Researcher: The target is the carbon monoxide dehydrogenase medium chain from Clostridia.

Target sequence: MIKAVEYIKPKSKEEAVNVLSVPGSKVLAGGTDLLVNMRNKVISPEVLVDIKGIEDLKGIRVENDKLFIGATVTINEIVEDEKIEKKYPILKEAGSVLASYQVRNRATVGGNLCNASPAADMASPLLVLQAKAVIYGKEGIKELPLKDFFVGVKKTVLKQDEILVGISIPVSDGQGKYYKKSRIKGHDLSIVGVAGYRMDDYLYFGIGACAITPKLIEVDVKGLCKEEAIKVSKEKILSEVNPITDIRATAEYRRAMLEVFVEKIVNEIM

Starting minibinder: ENFDLSVLDFDGVDADEQFRRLDKLIDRLEALADKNPKYKRAYAIAEILFDLIIEVDEDPEDEEAKELKREFAEELKKELR

This is the structural model for those sequences.
């Protein structure tokens, strides 16, 4: 089965994109992103492109009133970063419950997002922070809202010869919280994941495992008391999700957990 | 370079120990592959195998992932032999 795997480690994003023009080439960024492509094609990829040598894709840095997180940044690097802890603790919260510690040492934010699981733990908090995907292809850099990056179950907008360079997060002074339910800690997919973030008169909710893609939902709470904001938020979220019944939980259970988490989040961020 | 191929015998080994064994091997192979092209394929297979261990751990009923995991473990042994 595994016959002709060639490994290439480009030193630049330009070189990486040129190599990715070859059909059957796939990015190797650590973590889980490669398995989707292998299953979908049945055969091994012919060329693996290791992007971990590309400086542009590394590091967590502040640029022009934005926080940039490179695609090759590991989940534990996010969890342990002082700038993230101070300004975006919701990312630390979500990252800390992603998989296991050993896995988080290799899993990258880029790999997590490009795998595009409906339950991806990093998608929800990044959505409520108004993150943009920074993509590089032959036509150069482009940015798009992360909410538009996901197009289906385990499908993104990335073309064959494009790479995710990183995530750009606008600076904000909001307050956020993340809750996740799974059957067992560190070894199971999420039953439900909810990120919430308050900025001005808006509440933002990032919903995982309750639709074919991670969902961003905006709720106007101007002039509402906490109890009214809870009611409006629950109603809007439940109208925009489509949880399923599977071996982990019923759709009814998922809807109930959404209501619980939404209420807890609104109580904490308002 | 001499490799202890028994670290790739996963029968009866819990997932955390499989991760620890393979994490060490991957670090070693990455360093070797940076300097010697003959280790590049082994490194790539080891990274894929790590992902397969995650998949099987998350869904022990996924028979396709289990078969791929066995195939990649055997291929890595062949590559390092």
């Amino acid at each position: 089965m595994i016959k002709a795997v060639e490994y290439i480690k480009p030193k630049s994003k330009e070189e990486a994109v040129n190599v990715l023009s070859v059909p059957g080439s796939k990015v190797l960024a650590g973590g889980t992103d490669l398995l989707v492509n292998m299953r979908n094609k049945v055969i091994s990829p012919e060329v693996l492109v290791d992007i971990k040598g590309i400086e542009d894709l590394k590091g967590i840095r502040v640029e022009n009133d934005k926080l940039f997180i490179g695609a090759t940044v590991t989940i534990n690097e996010i969890v342990e970063d002082e700038k993230i802890e101070k300004k975006y603790p919701i990312l630390k919260e979500a990252g800390s419950v992603l998989a296991s510690y050993q896995v988080r040492n290799r899993a990258t934010v880029g790999g997590n997002l490009c795998n595009a699981s409906p339950a991806a733990d990093m998608a929800s908090p990044l959505l409520v922070l108004q993150a943009k995907a920074v993509i590089y292809g032959k036509e150069g850099i482009k940015e798009l809202p992360l909410k538009d990056f996901f197009v289906g179950v385990k499908k993104t907008v990335l073309k064959q010869d494009e790479i995710l360079v990183g995530i750009s997060i606008p600076v904000s002074d909001g307050q956020g919280k993340y809750y996740k339910k799974s059957r067992i800690k560190g070894h199971d997919l999420s039953i439900v994941g909810v990120a919430g973030y308050r900025m001005d008169d808006y509440l933002y909710f990032g919903i995982g495992a309750c639709a074919i893609t991670p969902k961003l939902i905006e709720v106007d709470v101007k002039g509402l008391c906490k109890e009214e904001a809870i009611k409006v938020s629950k109603e809007k979220i439940l109208s925009e999700v489509n949880p399923i019944t599977d071996i982990r939980a019923t759709a009814e259970y998922r809807r109930a957990m959404l209501e619980v988490f939404v209420e807890k989040i609104v109580n904490e961020i308002m | 370079e001499n490799f202890d191929l028994s670290v790739l015998d996963f029968d009866g080994v819990d997932a955390d120990e499989q991760f620890r064994r393979l994490d060490k091997l991957i670090d070693r192979l990455e360093a070797l592959a940076d300097k010697n092209p003959k280790y590049k394929r082994a490194y790539a297979i080891a990274e894929i195998l790590f992902d397969l261990i995650i998949e099987v751990d998350e869904d022990p009923e996924d028979e396709e992932a289990k078969e791929l995991k066995r195939e990649f473990a055997e291929e890595l042994k062949k590559e390092l032999r």

Modeller: All structures and binding effects here come from computation, not measurement.

Researcher: What do Glu55Gly and Phe72Tyr do to the binder?

Modeller: Predicted affinity is about the same, so the starting design remains the running best. Glycine gives up Glu55's salt bridge to the target's Arg39, while tyrosine lies against the target's Ile2 and Met38 as phenylalanine does. The bridge may be dispensable.

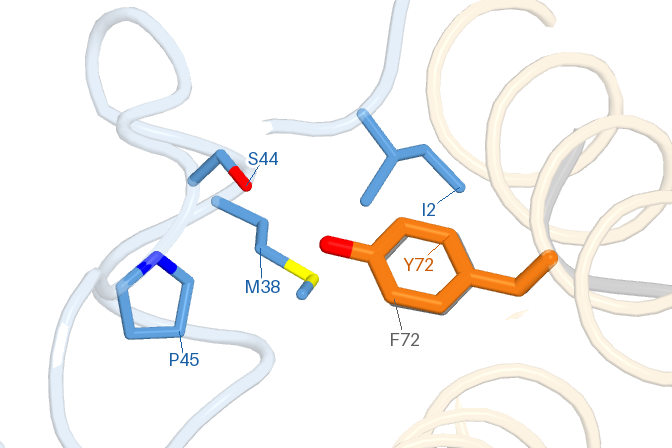
Phe72Tyr near target Ile2 and Met38, with the old side chain gray, the new one orange and target residues blue. These views use one predicted model apiece and draw its polar contacts as dashes; a bond that most other predictions lack is treated as absent in the text.

Researcher: And Phe50Leu with Asp57Glu?

Modeller: The score shows no real change, and neither is kept. Phe50 covers the target's Val103 and Arg106, whereas the smaller leucine only grazes Arg106. Glu57 rests against the target's His187 without aspartate's hydrogen bond. Neither loss registers in this pairing.

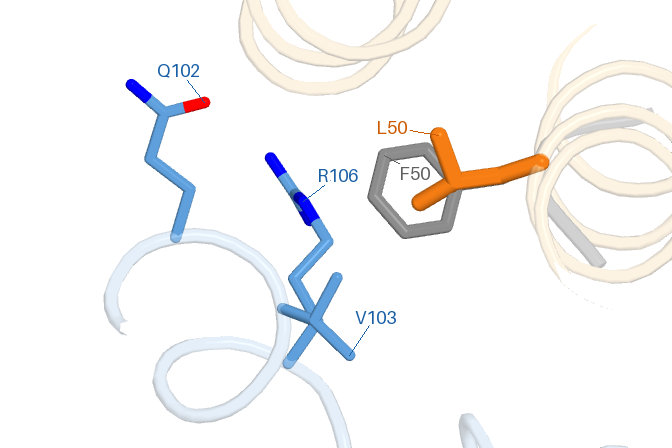
Phe50Leu with target Gln102, Val103 and Arg106.

Researcher: What about Asp16Asn and Arg41Phe?

Modeller: Predicted affinity holds level, leaving the running best in place. Binder position 16 skims the target either way. Position 41 trades a hydrogen bond to the backbone of target Ile2 for nonpolar contact with target Val5, possibly an even exchange.

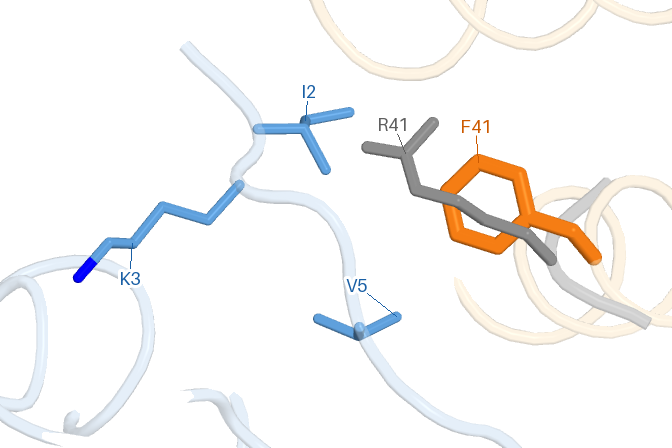
Arg41Phe with target Ile2, Lys3 and Val5.

Researcher: Leu52Met together with Phe72Tyr?

Modeller: This mutant roughly ties by the score and is set aside. Both mutations are conservative and preserve their partners on the target: Leu35 for methionine, Ile2 and Met38 for tyrosine.

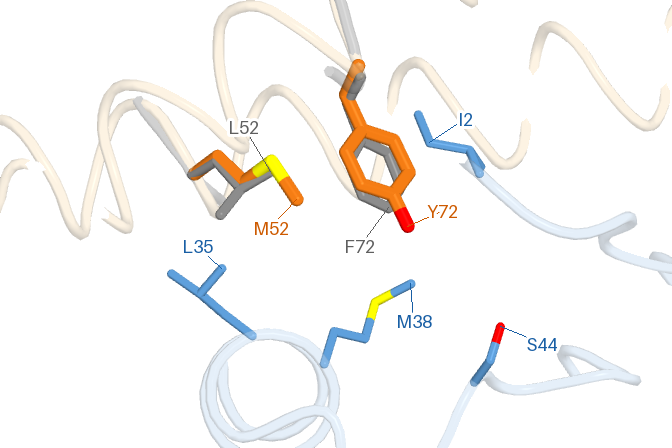
Phe72Tyr and Leu52Met with target Ile2, Leu35 and Met38.

Researcher: How do Glu55Met and Glu75Arg fare?

Modeller: Predicted affinity is lower, so both are dropped. Met55 still touches the target's Leu35 and Arg39 but cannot form the salt bridge. Arg75 adds hydrogen bonds to the target's backbone at Ile2 and Lys3. Glycine at 55 loses the same bridge without apparent cost, so the contacts leave the decline unexplained.

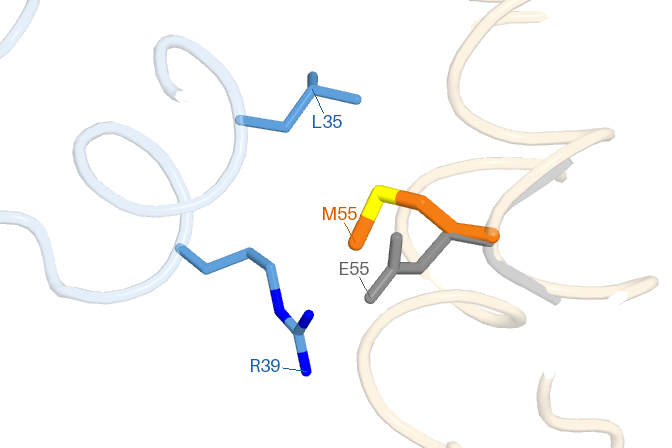
Glu55Met with target Leu35 and Arg39.

Researcher: What happens with Lys40Gln and Glu58Gln?

Modeller: The mutant is superior by the score and becomes the running best. Both helix 2 positions keep their contacts: Gln40 with the target's Tyr7, and Gln58 with its Leu189 and, through a backbone hydrogen bond, Arg248. Binder Asp57 also settles against target His187. Neutral amides may be cheaper to bury than charges, but the contacts reveal little.

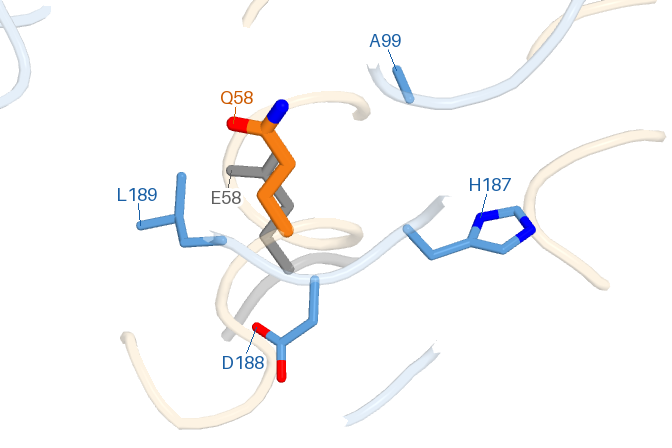
Glu58Gln with target His187, Asp188 and Leu189.

Researcher: On that design, Asp23Gly and Arg41Ile?

Modeller: Predicted affinity is higher, and both carry forward. Gly23 surrenders a salt bridge to the target's Arg106. Ile41 exchanges a hydrogen bond to the target's backbone for contact with its Val5 and Glu6, while binder Ile45, Ile48 and Leu68 gain contacts too. Broader nonpolar packing may outweigh the polar losses, though neither mutation is isolated.

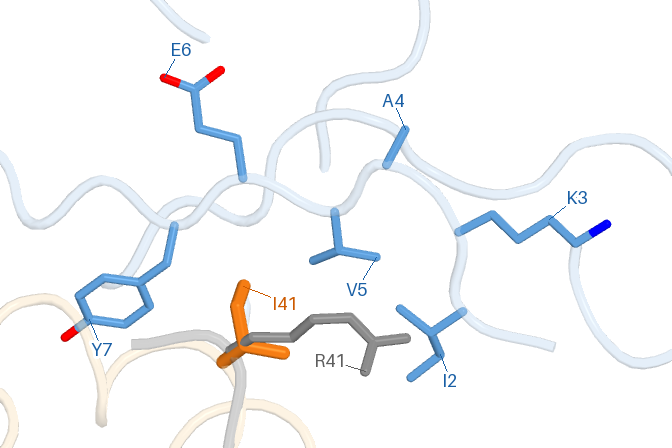
Arg41Ile with target Lys3, Val5 and Glu6.

Researcher: What of Phe19Leu, Ala44Ile and Phe72Tyr together?

Modeller: By the score this mutant is superior, making it the running best. Leu19 meets the target's Gln102 and His187 instead of Val103. Ile44 reaches the target's Tyr7 and Leu48, where alanine touches Leu28, and Tyr72 now spans its Met1, Ile2 and Arg39. The larger branched side chain at 44 plausibly fills space against the target's strands, but the credit cannot be divided.

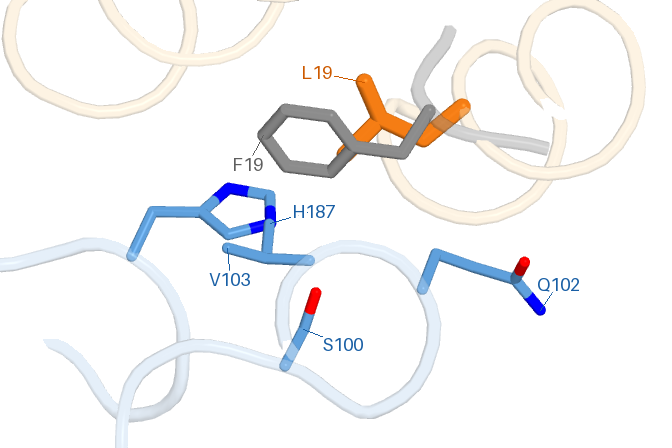
Phe19Leu with target Gln102, Val103 and His187.

Researcher: Then Asp16Thr with Asp57Leu?

Modeller: Predicted affinity is far lower, and the running best stands. Thr16 stays marginal, while Leu57 replaces a hydrogen bond to the target's His187 with nonpolar contact. Binder Val-sized or larger neighbours shift too: Ile54 leaves that histidine and Tyr72 leaves target Ile2. Glutamate at 57 is tolerated without the bond, so losing the acidic group may matter more, though threonine could contribute.

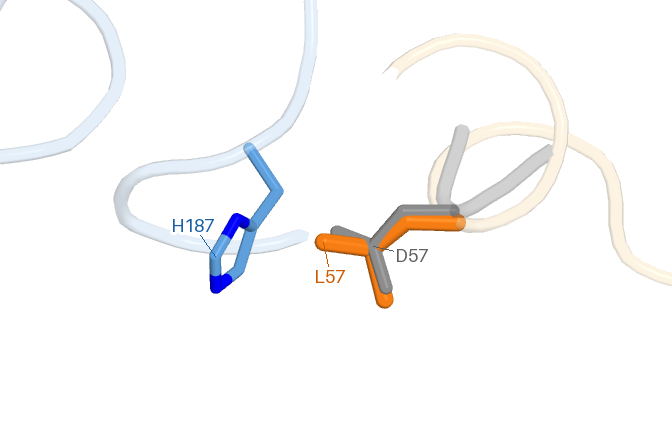
Asp57Leu with target His187.

Researcher: And Glu47Trp plus Leu52Glu?

Modeller: They are inferior by the score and are discarded. Glu52 gains a salt bridge to the target's Arg39, but Trp47 loses one to its Arg106, lying against that arginine and target Gly30 instead. Binder Ile26 also loses Arg106, and Glu30 its bridge to target Lys52. The bulky ring may disturb this charged cluster.

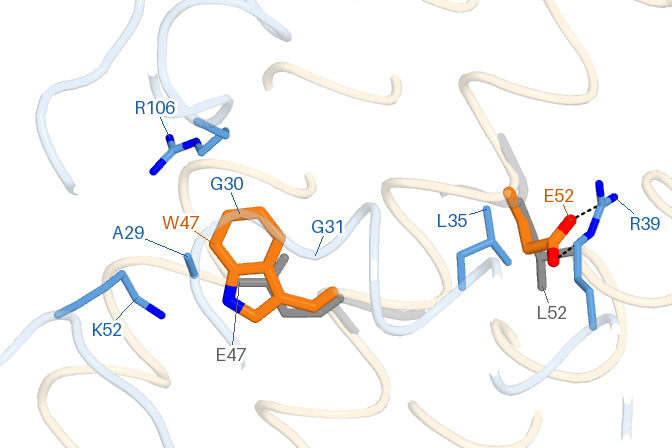
Glu47Trp and Leu52Glu with target Gly30, Arg39 and Arg106.

Researcher: What do Tyr43Leu and Glu71Trp give?

Modeller: Much lower predicted affinity, so neither stays. Tyr43 both leans on the target's Tyr7 and hydrogen-bonds to its Lys52; leucine manages only the former. Trp71 gains contact with target Met1 as binder Tyr72 loses it, and binder Glu30 loses its bridge to target Lys9. Tyrosine's double role may be important, although tryptophan could share the blame.

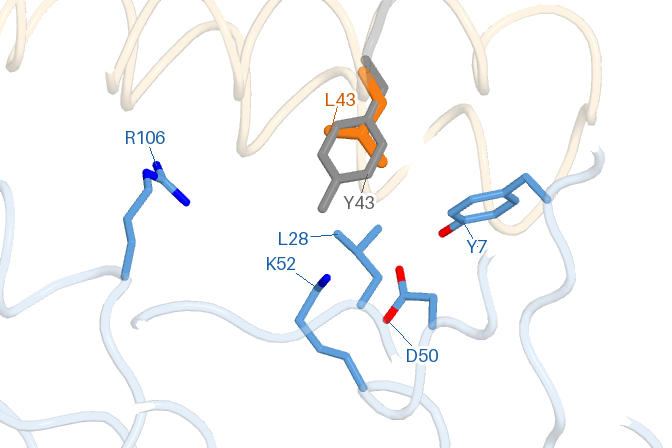
Tyr43Leu with target Tyr7 and Lys52.

Researcher: How about Ile54Val and Glu79Arg?

Modeller: Predicted affinity comes out higher, and this becomes the running best. Val54 withdraws from the target's His187 and just brushes Val103, while position 79 has no lasting target contact either way. Binder Phe50 gains target Gln102 and Tyr72 hydrogen-bonds to the backbone of target Ile2, although Asp57 loses its bond to His187. A smaller side chain may let the helices seat differently.

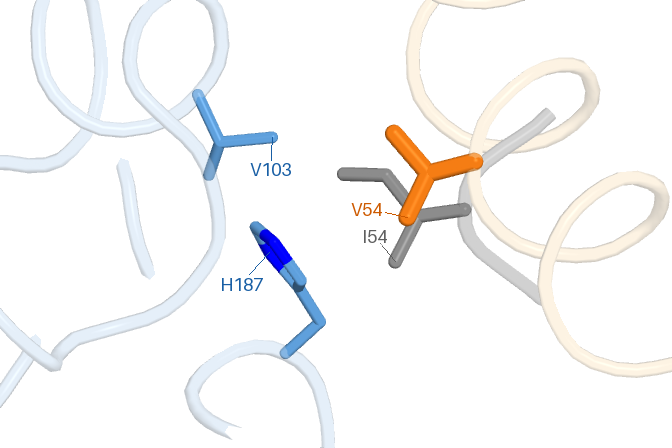
Ile54Val with target Val103 and His187.

Researcher: Asp16Asn with Glu75Arg?

Modeller: This pair is inferior by the score and is not retained. Position 16 still skims the target's Gln102, and position 75 still touches its Met1, but binder Tyr72 loses its hydrogen bond. Arg75 appears in two weaker-scoring mutants, so I suspect it, perhaps because the target's amino terminus carries positive charge.

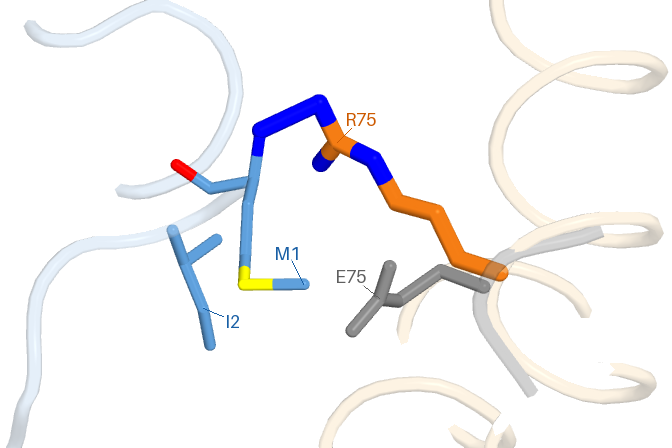
Glu75Arg with target Met1 and Ile2.

Researcher: What about Leu19Phe, Ile44Val and Ile48Val?

Modeller: Predicted affinity is far lower, so the running best is unchanged. Phe19 adds contact with the target's Val103, but binder Phe50 loses target Gln102. Val44 keeps the target's Tyr7 and Leu48, while Val48 holds its Leu35 and Arg39 but no longer reaches Ile2. Shortening both isoleucines may loosen the nonpolar core, though the phenylalanine could also be responsible.

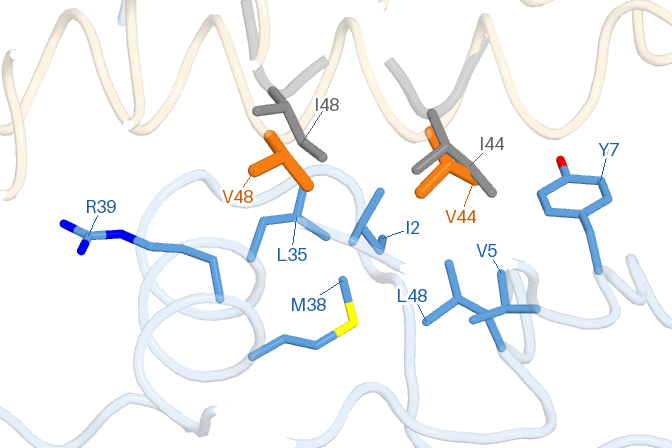
Ile44Val and Ile48Val with target Ile2, Tyr7, Leu35 and Leu48.

Researcher: And Asp34Val with Tyr72Phe?

Modeller: They are about equal to the running best by the score, and it stays. Val34 touches the target's Lys9 without aspartate's salt bridge. Phe72 lacks the hydrogen bond to target Ile2 but covers Met1, Ile2 and Arg39. The ring probably matters more than the hydroxyl.

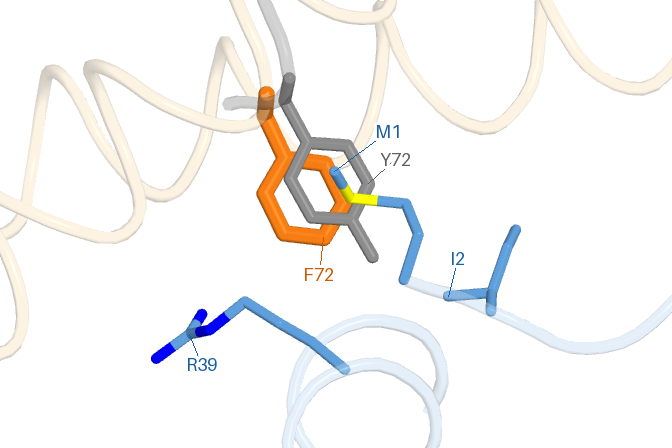
Tyr72Phe with target Met1, Ile2 and Arg39.

Researcher: What comes of Asn2Thr and Glu30Asp?

Modeller: Predicted affinity hardly moves, and neither is adopted. Binder position 2 has no stable target contact. Asp30 preserves the salt bridges to the target's Lys9 and Lys52, and remains near its like-charged Asp50, so either acid seems to serve.

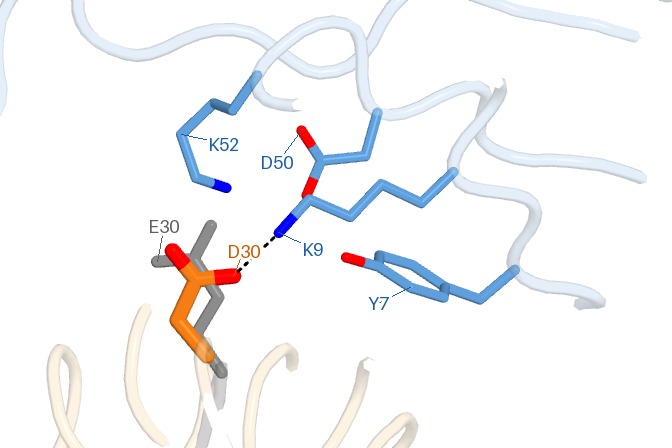
Glu30Asp with target Lys9, Asp50 and Lys52.

Researcher: Which design is best overall?

Modeller: The one carrying Phe19Leu, Asp23Gly, Lys40Gln, Arg41Ile, Ala44Ile, Ile54Val, Glu58Gln, Phe72Tyr and Glu79Arg. Its predicted affinity is far higher than the starting design's, and its interface is modelled with confidence.

Final sequence: ENFDLSVLDFDGVDADEQLRRLGKLIDRLEALADKNPKYQIAYIIAEILFDLIVEVDQDPEDEEAKELKREYAEELKKRLR

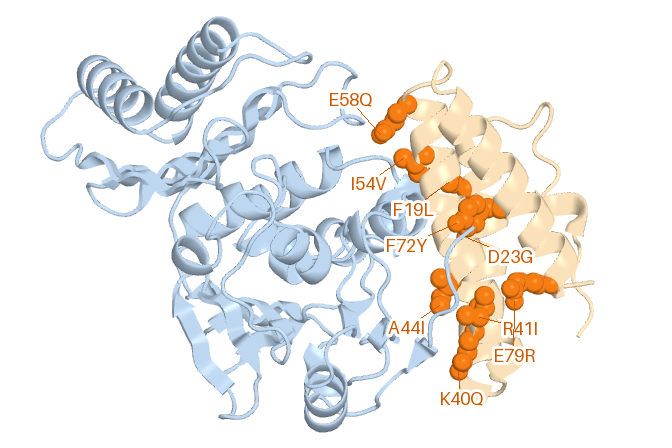
The final complex, target pale blue and binder pale orange, with side chains that differ from the start as orange spheres.

Researcher: So what does this target want from a binder?

Modeller: The predictions favor a nonpolar centre on helix 2, with isoleucine at binder position 44 against the target's Tyr7 and Leu48, and at 48 against its Ile2, Leu35 and Arg39. Binder Tyr43 supplies both a ring and a hydrogen bond, either aromatic suits 72, and the best design has modest aliphatic residues at 19 and 54. Around these, binder acids meet target bases: 27 and 47 with Arg106, and 30 with Lys9 and Lys52. The bridges from 23, 34 and 55 look expendable.

With the caution that mutations always come in groups, the predictions argue against trimming both central isoleucines, leucine at binder 43 or 57, tryptophan at 47 and arginine at 75.